# Nanobody variants against a Phaeobacter ABM domain-containing protein

Target sequence: MTHTPEKEAVIVTVKAVPSLFDELAAATQAMMPETREFPGCIEAHLLLAPEREEMVIFQIWESSEAQSAYLTWRAERGDFERLGELIHDEQIFRTYTLG

Starting nanobody, numbered sequentially along the chain: QVQLQESGGGLVQPGGSLRLSCAASGFTFSDYDISWVRQAPGEGREWVSPISSSDSFTYYADSVKGRFTIARDNVKNTLYLLMDSLKSDDTAVYYCARVDLSDMRNLFKKSKIVWGQGTQVTVSS

Predicted structure:
């Protein structure tokens, strides 16, 4: 039986340092076009709750392999790492298979 | 003791072919995603192609599509890059890289990537 990759959803919940939410959201929004163009990205969205300084990165990928390639690409560039001073607590990263 | 060792680079004429190898040791090779990355003199690193642990998922940079093929031999613990129709723009040091997904999921912290030492590819007449 051939193996077919399962689609993967990613939810990353991030809290901004107080007063830096707009900067965090704007910088993350600027990254979204490249995310959407990355091979295997089905959807990428940024969900905003400025009243509690929270944003959620929500993505759907063709497979976990596509998602891991994307993370590797971002990590080598340091794209999220350079935003580290804008977040307050540890982010929460969760993955799901689509039901 | 995680190690990656690239080999197979060299001087080649435009239009020529090379096969690069990346020998892995110190970890369970079949469990990890491994990538080829290149860096030309004075330029940033360019992601060439990852290959999944399952062999079922590969992507190529537009600059190499149709010319390069990534392959994986889990029995020999070796990753390959088959390069055809080489051009002067392909001149670079080629690295293989292993990443740990759990480390990468801490997006806002510096990530640990295991790099090889690189192999030089020079395309010149």
């Amino acid at each position: 039986m051939t193996h077919t990759p399962e689609k993967e959803a990613v939810i990353v919940t991030v809290k901004a340092v107080p007063s830096l939410f707009d900067e965090l959201a704007a910088a993350t929004q600027a990254m979204m076009p490249e995310t959407r163009e990355f091979p295997g990205c089905i959807e990428a969205h940024l969900l905003l709750a400025p009243e509690r300084e929270e944003m959620v990165i929500f993505q759907i990928w063709e497979s976990s392999e596509a998602q891991s390639a994307y993370l590797t690409w971002r990590a080598e560039r340091g794209d999220f790492e350079r935003l580290g001073e804008l977040i307050h607590d540890e982010q929460i990263f969760r993955t799901y298979t689509l039901g | 003791q995680v190690q990656l060792q690239e080999s197979g680079g060299g001087l080649v004429q435009p239009g020529g072919s090379l096969r690069l190898s990346c020998a892995a040791s110190g970890f369970t090779f079949s469990d990890y995603d491994i990538s080829w990355v290149r860096q030309a003199p004075g330029e940033g690193r360019e992601w060439v192609s990852p290959i999944s642990s399952s062999d079922s998922f590969t992507y190529y940079a537009d600059s190499v599509k149709g010319r390069f093929t990534i392959a994986r031999d889990n029995v020999k613990n070796t990753l390959y890059l088959l390069m055809d129709s080489l051009k002067s723009d392909d001149t670079a040091v080629y690295y293989c890289a292993r990443v740990d997904l759990s480390d990468m999921r801490n997006l806002f912290k510096k990530s640990k990537i295991v790099w090889g030492q690189g192999t030089q590819v020079t395309v010149s007449s």

All structures and binding effects were computed, not measured, and may be mistaken.

## CDR3 and the flank of CDR2

The first step put arginine in place of the binder's Met104 and isoleucine in place of Leu107. The methionine had touched target Leu71, Thr72 and Ala75, and the leucine target Val12, Phe80, Gln91 and Phe93. The variant ranked higher and became the working design. Both new residues met target Phe93, while Arg104 also lay against Leu71 and made a backbone hydrogen bond to Gln91. Arginine's long aliphatic stem probably suited this hydrophobic patch, though neither edit was tested alone.

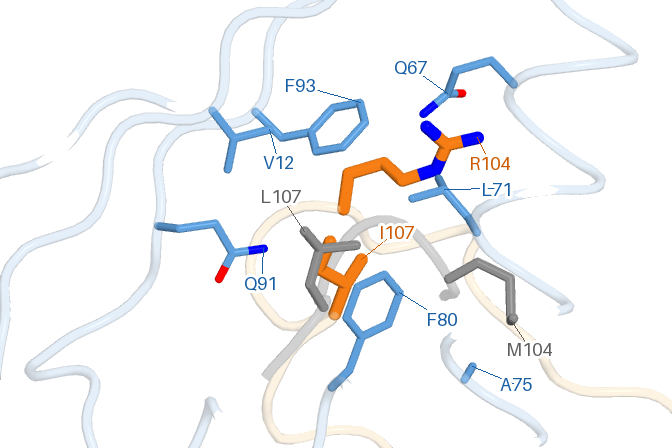
Arginine in place of Met104 and isoleucine in place of Leu107, with old side chains gray, new ones orange and target residues, including Leu71, Gln91 and Phe93, blue. Dashes in these pictures mark polar contacts in a single prediction; the text follows the consensus of the predictions, so the two can differ.

Next came tyrosine in place of Phe57, which had rested on target Glu65, Ala66 and Ala69, and leucine in place of Ile107, which had touched target Phe93. Predicted affinity fell, and both edits were dropped. Tyr57 kept the same neighbours and Leu107 added target Phe80, so their contacts did not explain the decline.

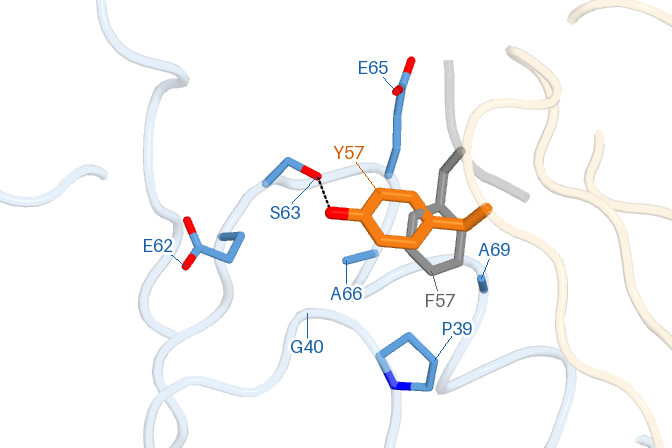
Tyrosine in place of Phe57, near target Glu65, Ala66 and Ala69.

The third step tried leucine in place of Arg104 and tyrosine in place of Asn106. The arginine had contacted target Leu71, Gln91 and Phe93, while the asparagine only grazed Glu90 and Gln91. The ranking was essentially unchanged, and the working design stood. Leu104 retained only target Phe93, and Tyr106 found no steady partner. Binder Ile107 picked up target Leu71, perhaps compensating.

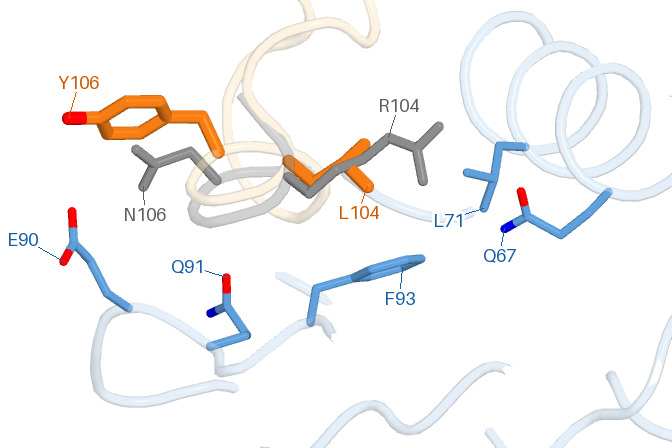
Leucine in place of Arg104 and tyrosine in place of Asn106, with target Leu71, Gln91 and Phe93.

The fourth step paired tyrosine in place of Phe57, still against target Glu65, Ala66 and Ala69, with proline in place of Ser111, which had no lasting contact. The pair was predicted to improve binding and was kept. This time Tyr57 reached target Pro39 and hydrogen-bonded to Glu62 and Ser63, while Pro111 met target Ala75. The hydroxyl may have anchored CDR2 while proline stiffened CDR3, although the second step had shown that tyrosine did not guarantee those bonds.

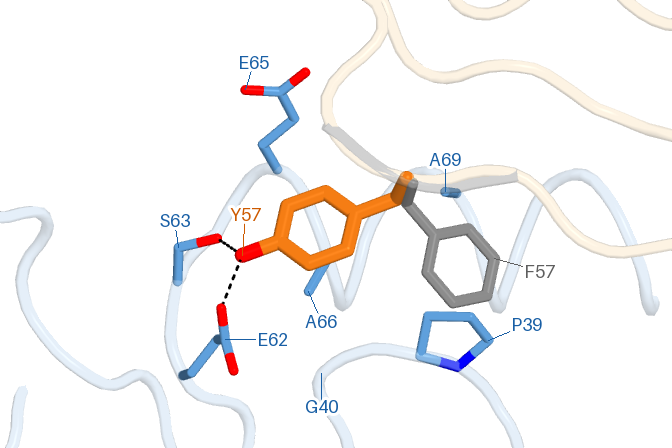
Tyrosine in place of Phe57 near target Pro39, Glu62 and Ser63, with the old binder laid onto the new pose.

The fifth step introduced tyrosine in place of both Val99 and Arg104. The valine had touched target Thr72 and Glu76; the arginine had lain on target Leu71 and Phe93 and now bonded to Gln67. The variant ranked far lower and was discarded. Tyr99 added target Ala75, but Tyr104 merely brushed target Glu90. Losing arginine's contacts, crowding the helix at position 99, or both could have been responsible.

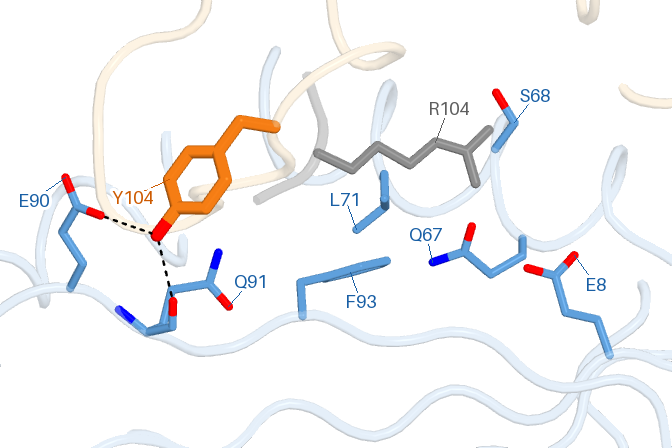
Tyrosine in place of Arg104, with target Gln67, Leu71, Glu90 and Phe93.

## The loops around target Glu65 and Ser68

The sixth step put leucine in place of Asp33, which had hydrogen-bonded to target Ser68, Thr72 and the Ala69 backbone, and lysine in place of Asp55, which had hardly reached target Glu65. Predicted affinity fell sharply, and neither edit was kept. Lys55 gained a backbone hydrogen bond to that glutamate, and Leu33 lay against target Ala69 and Thr72, but binder Tyr57 lost its bond to target Glu62. The bulkier leucine may have shifted the binder on the helix.

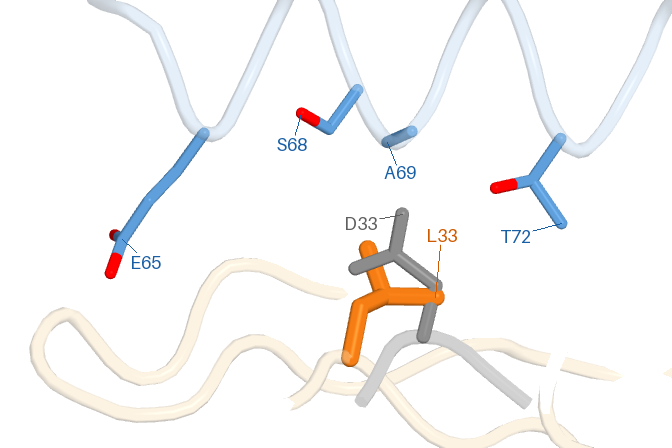
Leucine in place of Asp33, facing target Ser68, Ala69 and Thr72.

Aspartate in place of Ser54 and asparagine in place of Tyr57 followed. The serine had hydrogen-bonded to target Glu65, and the tyrosine to target Glu62 and Ser63. This variant ranked much lower and was set aside. Asp54 brought a negative charge close to the glutamate, Asn57 only skimmed the surface, and binder Asp33 lost its hydrogen bonds. Charge repulsion and the missing ring were both plausible causes.

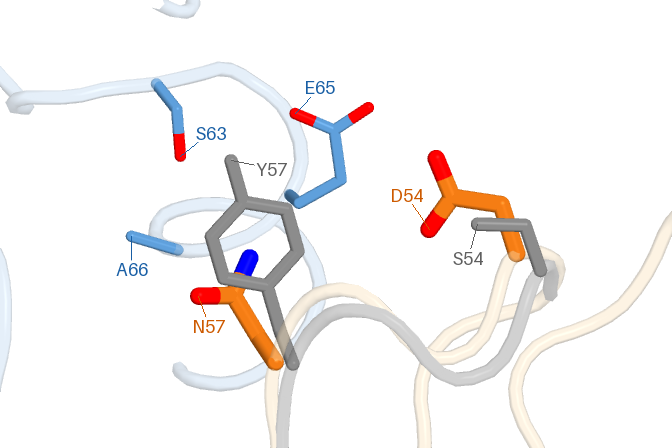
Aspartate in place of Ser54 and asparagine in place of Tyr57 near target Ser63, Glu65 and Ala66, with the old binder laid onto the new pose.

The eighth step used phenylalanine in place of Tyr57, the partner of target Glu62 and Ser63, and leucine in place of Ile107, then against target Phe80 and Phe93. The edits were predicted to impair binding and were not retained. Leu107 contacted target Leu71, Phe80 and Gln91. Phe57 sat on target Glu65, Ala66 and Ala69 without hydrogen bonds, suggesting that the hydroxyl had mattered.

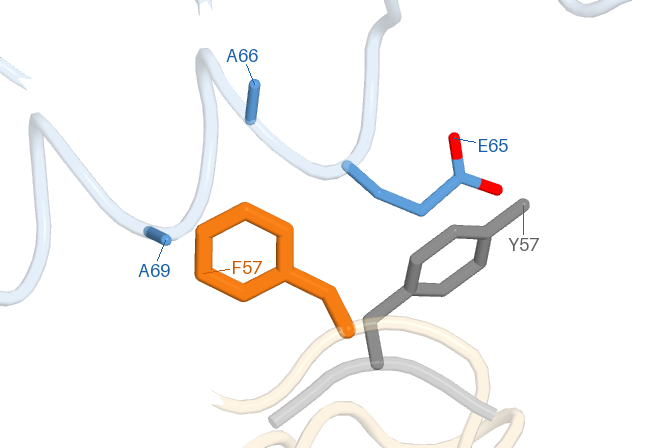
Phenylalanine in place of Tyr57 near target Glu65, Ala66 and Ala69, with the old binder laid onto the new pose.

The ninth step combined lysine in place of Tyr57, whose ring had covered target Pro39, Glu62, Glu65 and Ala66, with tyrosine in place of Lys109, which had grazed target Glu81. Predicted affinity fell steeply, so the working design stayed. The variant could not be placed reliably on the target, leaving no contacts to interpret.

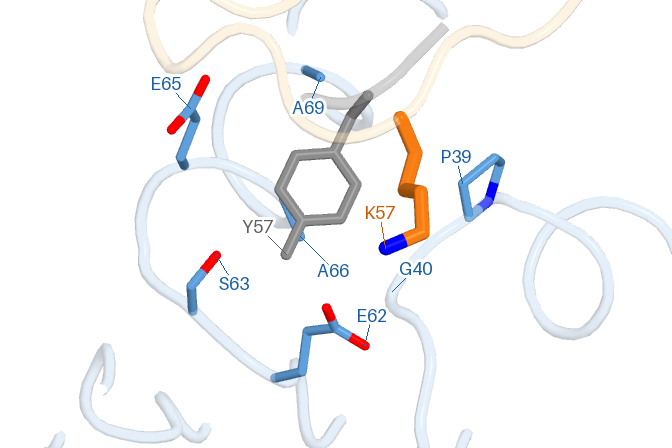
Lysine in place of Tyr57 near target Pro39, Glu62 and Glu65, with the variant laid onto the earlier design's pose.

The tenth step put tyrosine in place of Ser52, a hydrogen-bond partner of target Glu65, and leucine in place of Tyr59, which had lain against target Phe38, Pro39 and Trp73. The result ranked far lower and was dropped. Tyr52 made no stable contact, and Leu59 no longer reached the tryptophan. A ring was possibly too large for the first site, and leucine too short for the second.

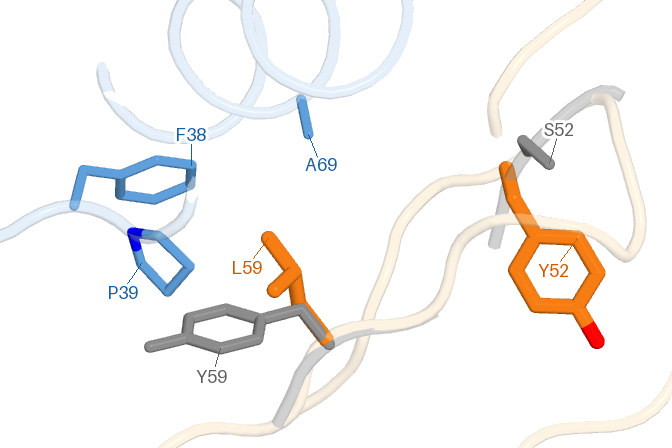
Tyrosine in place of Ser52 and leucine in place of Tyr59 near target Phe38, Pro39 and Ala69, with the old binder laid onto the new pose.

## The helix face around target Leu71, Thr72 and Ala75

The eleventh step tried serine in place of Asn106, which had brushed target Gln91, and glutamate in place of Pro111, which had rested on target Ala75. The pair was predicted to impair binding severely and was discarded. No dependable pose emerged, so any reason was speculative: glutamate might have loosened the loop or been repelled by nearby target Glu81.

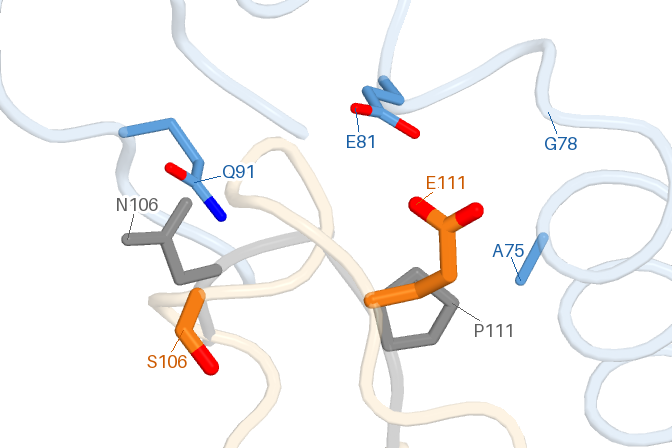
Serine in place of Asn106 and glutamate in place of Pro111, with target Ala75, Glu81 and Gln91.

Next were isoleucine in place of Asp33, bonded to target Ser68, Ala69 and Thr72, and threonine in place of Arg104, which had engaged target Gln67, Leu71 and Phe93. The variant ranked lower and was not carried forward. Ile33 touched the same residues without hydrogen bonds, while Thr104 had no steady contact, probably because it lacked arginine's reach.

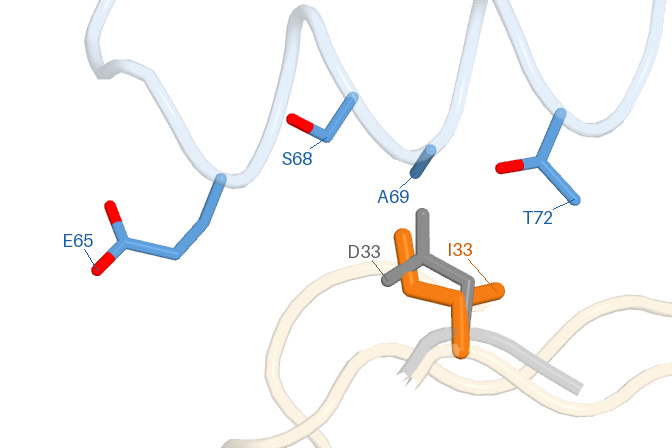
Isoleucine in place of Asp33, facing target Ser68, Ala69 and Thr72.

The thirteenth step introduced proline in place of Asp33, with its bonds to target Ser68, Ala69 and Thr72, and glycine in place of Asp55, at the fringe of target Glu65. Predicted affinity rose, and both edits entered the working design. Pro33 fitted against the same helix residues, Gly55 remained peripheral, and binder Ser53 gained a backbone hydrogen bond to target Glu65. Compact packing could apparently replace aspartate's hydrogen bonds, and removing negative charge near an acidic surface may also have helped.

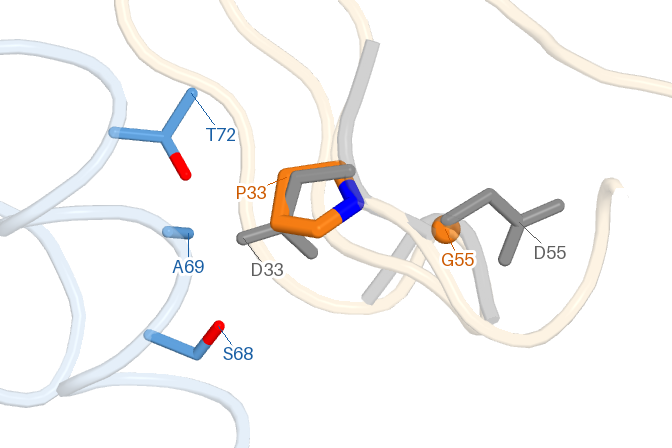
Proline in place of Asp33 and glycine in place of Asp55, with target Ser68, Ala69 and Thr72.

The fourteenth step put tyrosine in place of Pro50, which had touched target Phe38 and Trp73, and phenylalanine in place of Val99, which had touched target Thr72 and Glu76. It ranked lower, leaving the working design unchanged. Tyr50 met target Ala69 and Thr72, which binder Pro33 lost, and Phe99 added target Ala75. The larger rings seemed to displace existing contacts.

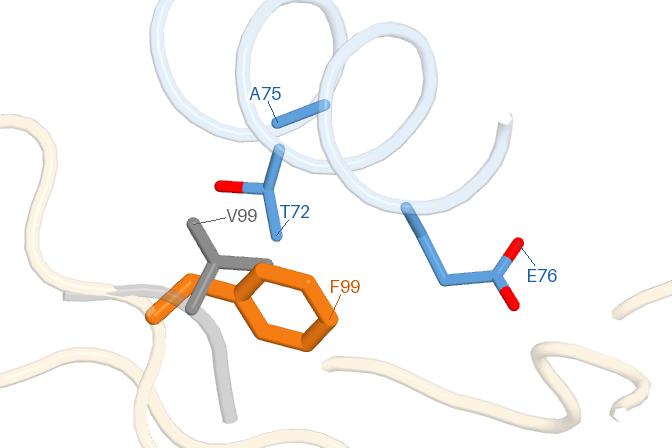
Phenylalanine in place of Val99, beside target Thr72, Ala75 and Glu76.

Then came asparagine in place of Ser52, hydrogen-bonded to target Glu65, and tyrosine in place of Val99, beside target Thr72 and Glu76. Predicted affinity fell a long way, and the edits were dropped. The modelled complex was too uncertain to explain this, although every variant with a ring at binder position 99 had ranked lower, hinting at limited room.

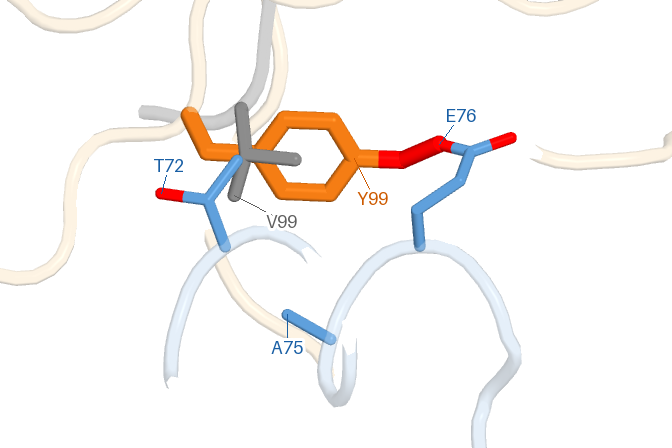
Tyrosine in place of Val99, with target Thr72, Ala75 and Glu76.

The sixteenth step used tyrosine in place of Pro33, seated on target Ser68, Ala69 and Thr72, and methionine in place of Tyr59, against target Phe38, Pro39 and Trp73. The variant ranked much lower and was set aside. Tyr33 gained a hydrogen bond to target Glu76 but left Ser68, Met59 lost target Pro39, and binder Trp47 parted from target Trp73. The new bond probably could not offset the disturbed packing.

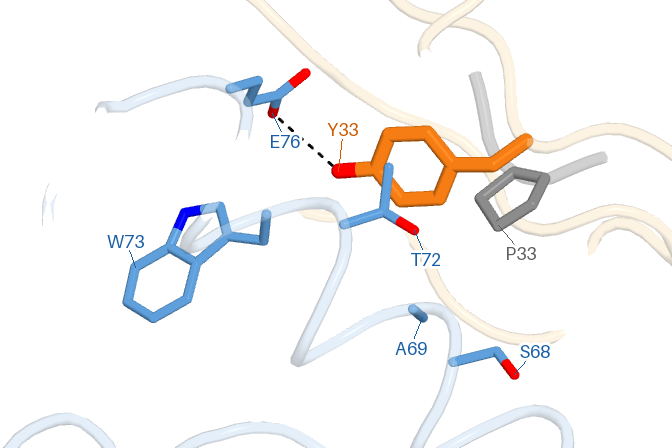
Tyrosine in place of Pro33, with target Ser68, Thr72, Trp73 and Glu76.

The seventeenth step put isoleucine in place of Ser56, which had scarcely touched target Glu65, and leucine in place of Ile107, against target Phe80 and Phe93. The edits were predicted to improve binding and were kept. Ile56 lay against the glutamate, Leu107 met target Leu71 and Phe80, and binder Arg105 gained a salt bridge to target Glu90. Because Leu107 had also appeared in lower-ranked variants, the gain may have come from Ile56's added packing or from leucine's changed surroundings.

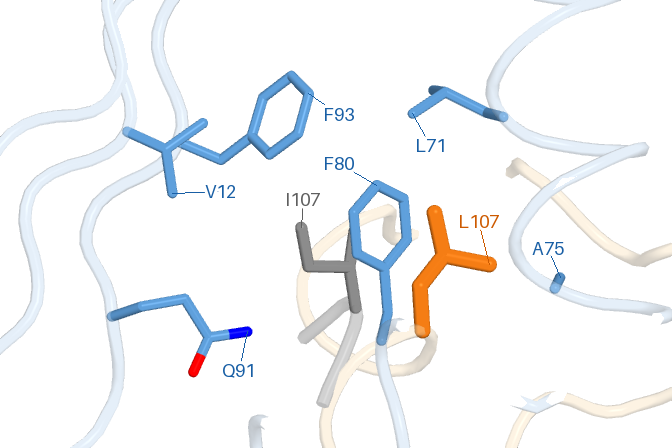
Leucine in place of Ile107, among target Leu71, Phe80 and Phe93.

## The whole interface

This last working design was the best overall and ranked far higher than the start. It carried Pro33, Gly55, Ile56, Tyr57, Arg104 and Pro111, with position 107 back at its starting leucine.

Final sequence: QVQLQESGGGLVQPGGSLRLSCAASGFTFSDYPISWVRQAPGEGREWVSPISSSGIYTYYADSVKGRFTIARDNVKNTLYLLMDSLKSDDTAVYYCARVDLSDRRNLFKKPKIVWGQGTQVTVSS

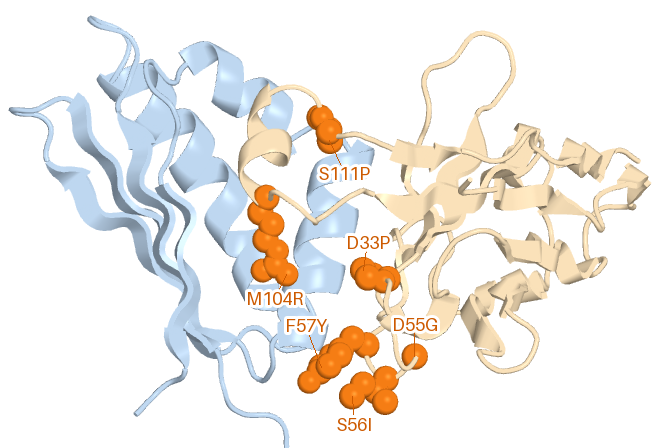
The final complex, with the target pale blue, the binder pale orange and side chains that differ from the start as orange spheres.

Since edits always came in pairs, preferences at single positions remained inferences. Against the target helix from Ser68 to Glu76, the predictions favored compact binder residues: Pro33, Val99 and Pro111. Around target Glu65 they favored small hydrogen-bonding serines at binder positions 52 to 54, followed by uncharged Gly55 and Ile56. Binder Tyr57 supplied a ring and a hydroxyl for target Glu62 and Ser63, while binder Trp47, Pro50 and Tyr59 together covered target Phe38, Pro39 and Trp73.

For the target's hydrophobic patch around Leu71, Phe80 and Phe93, the predictions favored a long side chain at binder position 104, such as arginine, and leucine or isoleucine at 107, beside the unedited Phe108. They disfavored aromatic rings at binder positions 33, 50, 52 and 99, acidic side chains at 54 and 111, and giving up either tyrosine at 57 or 59.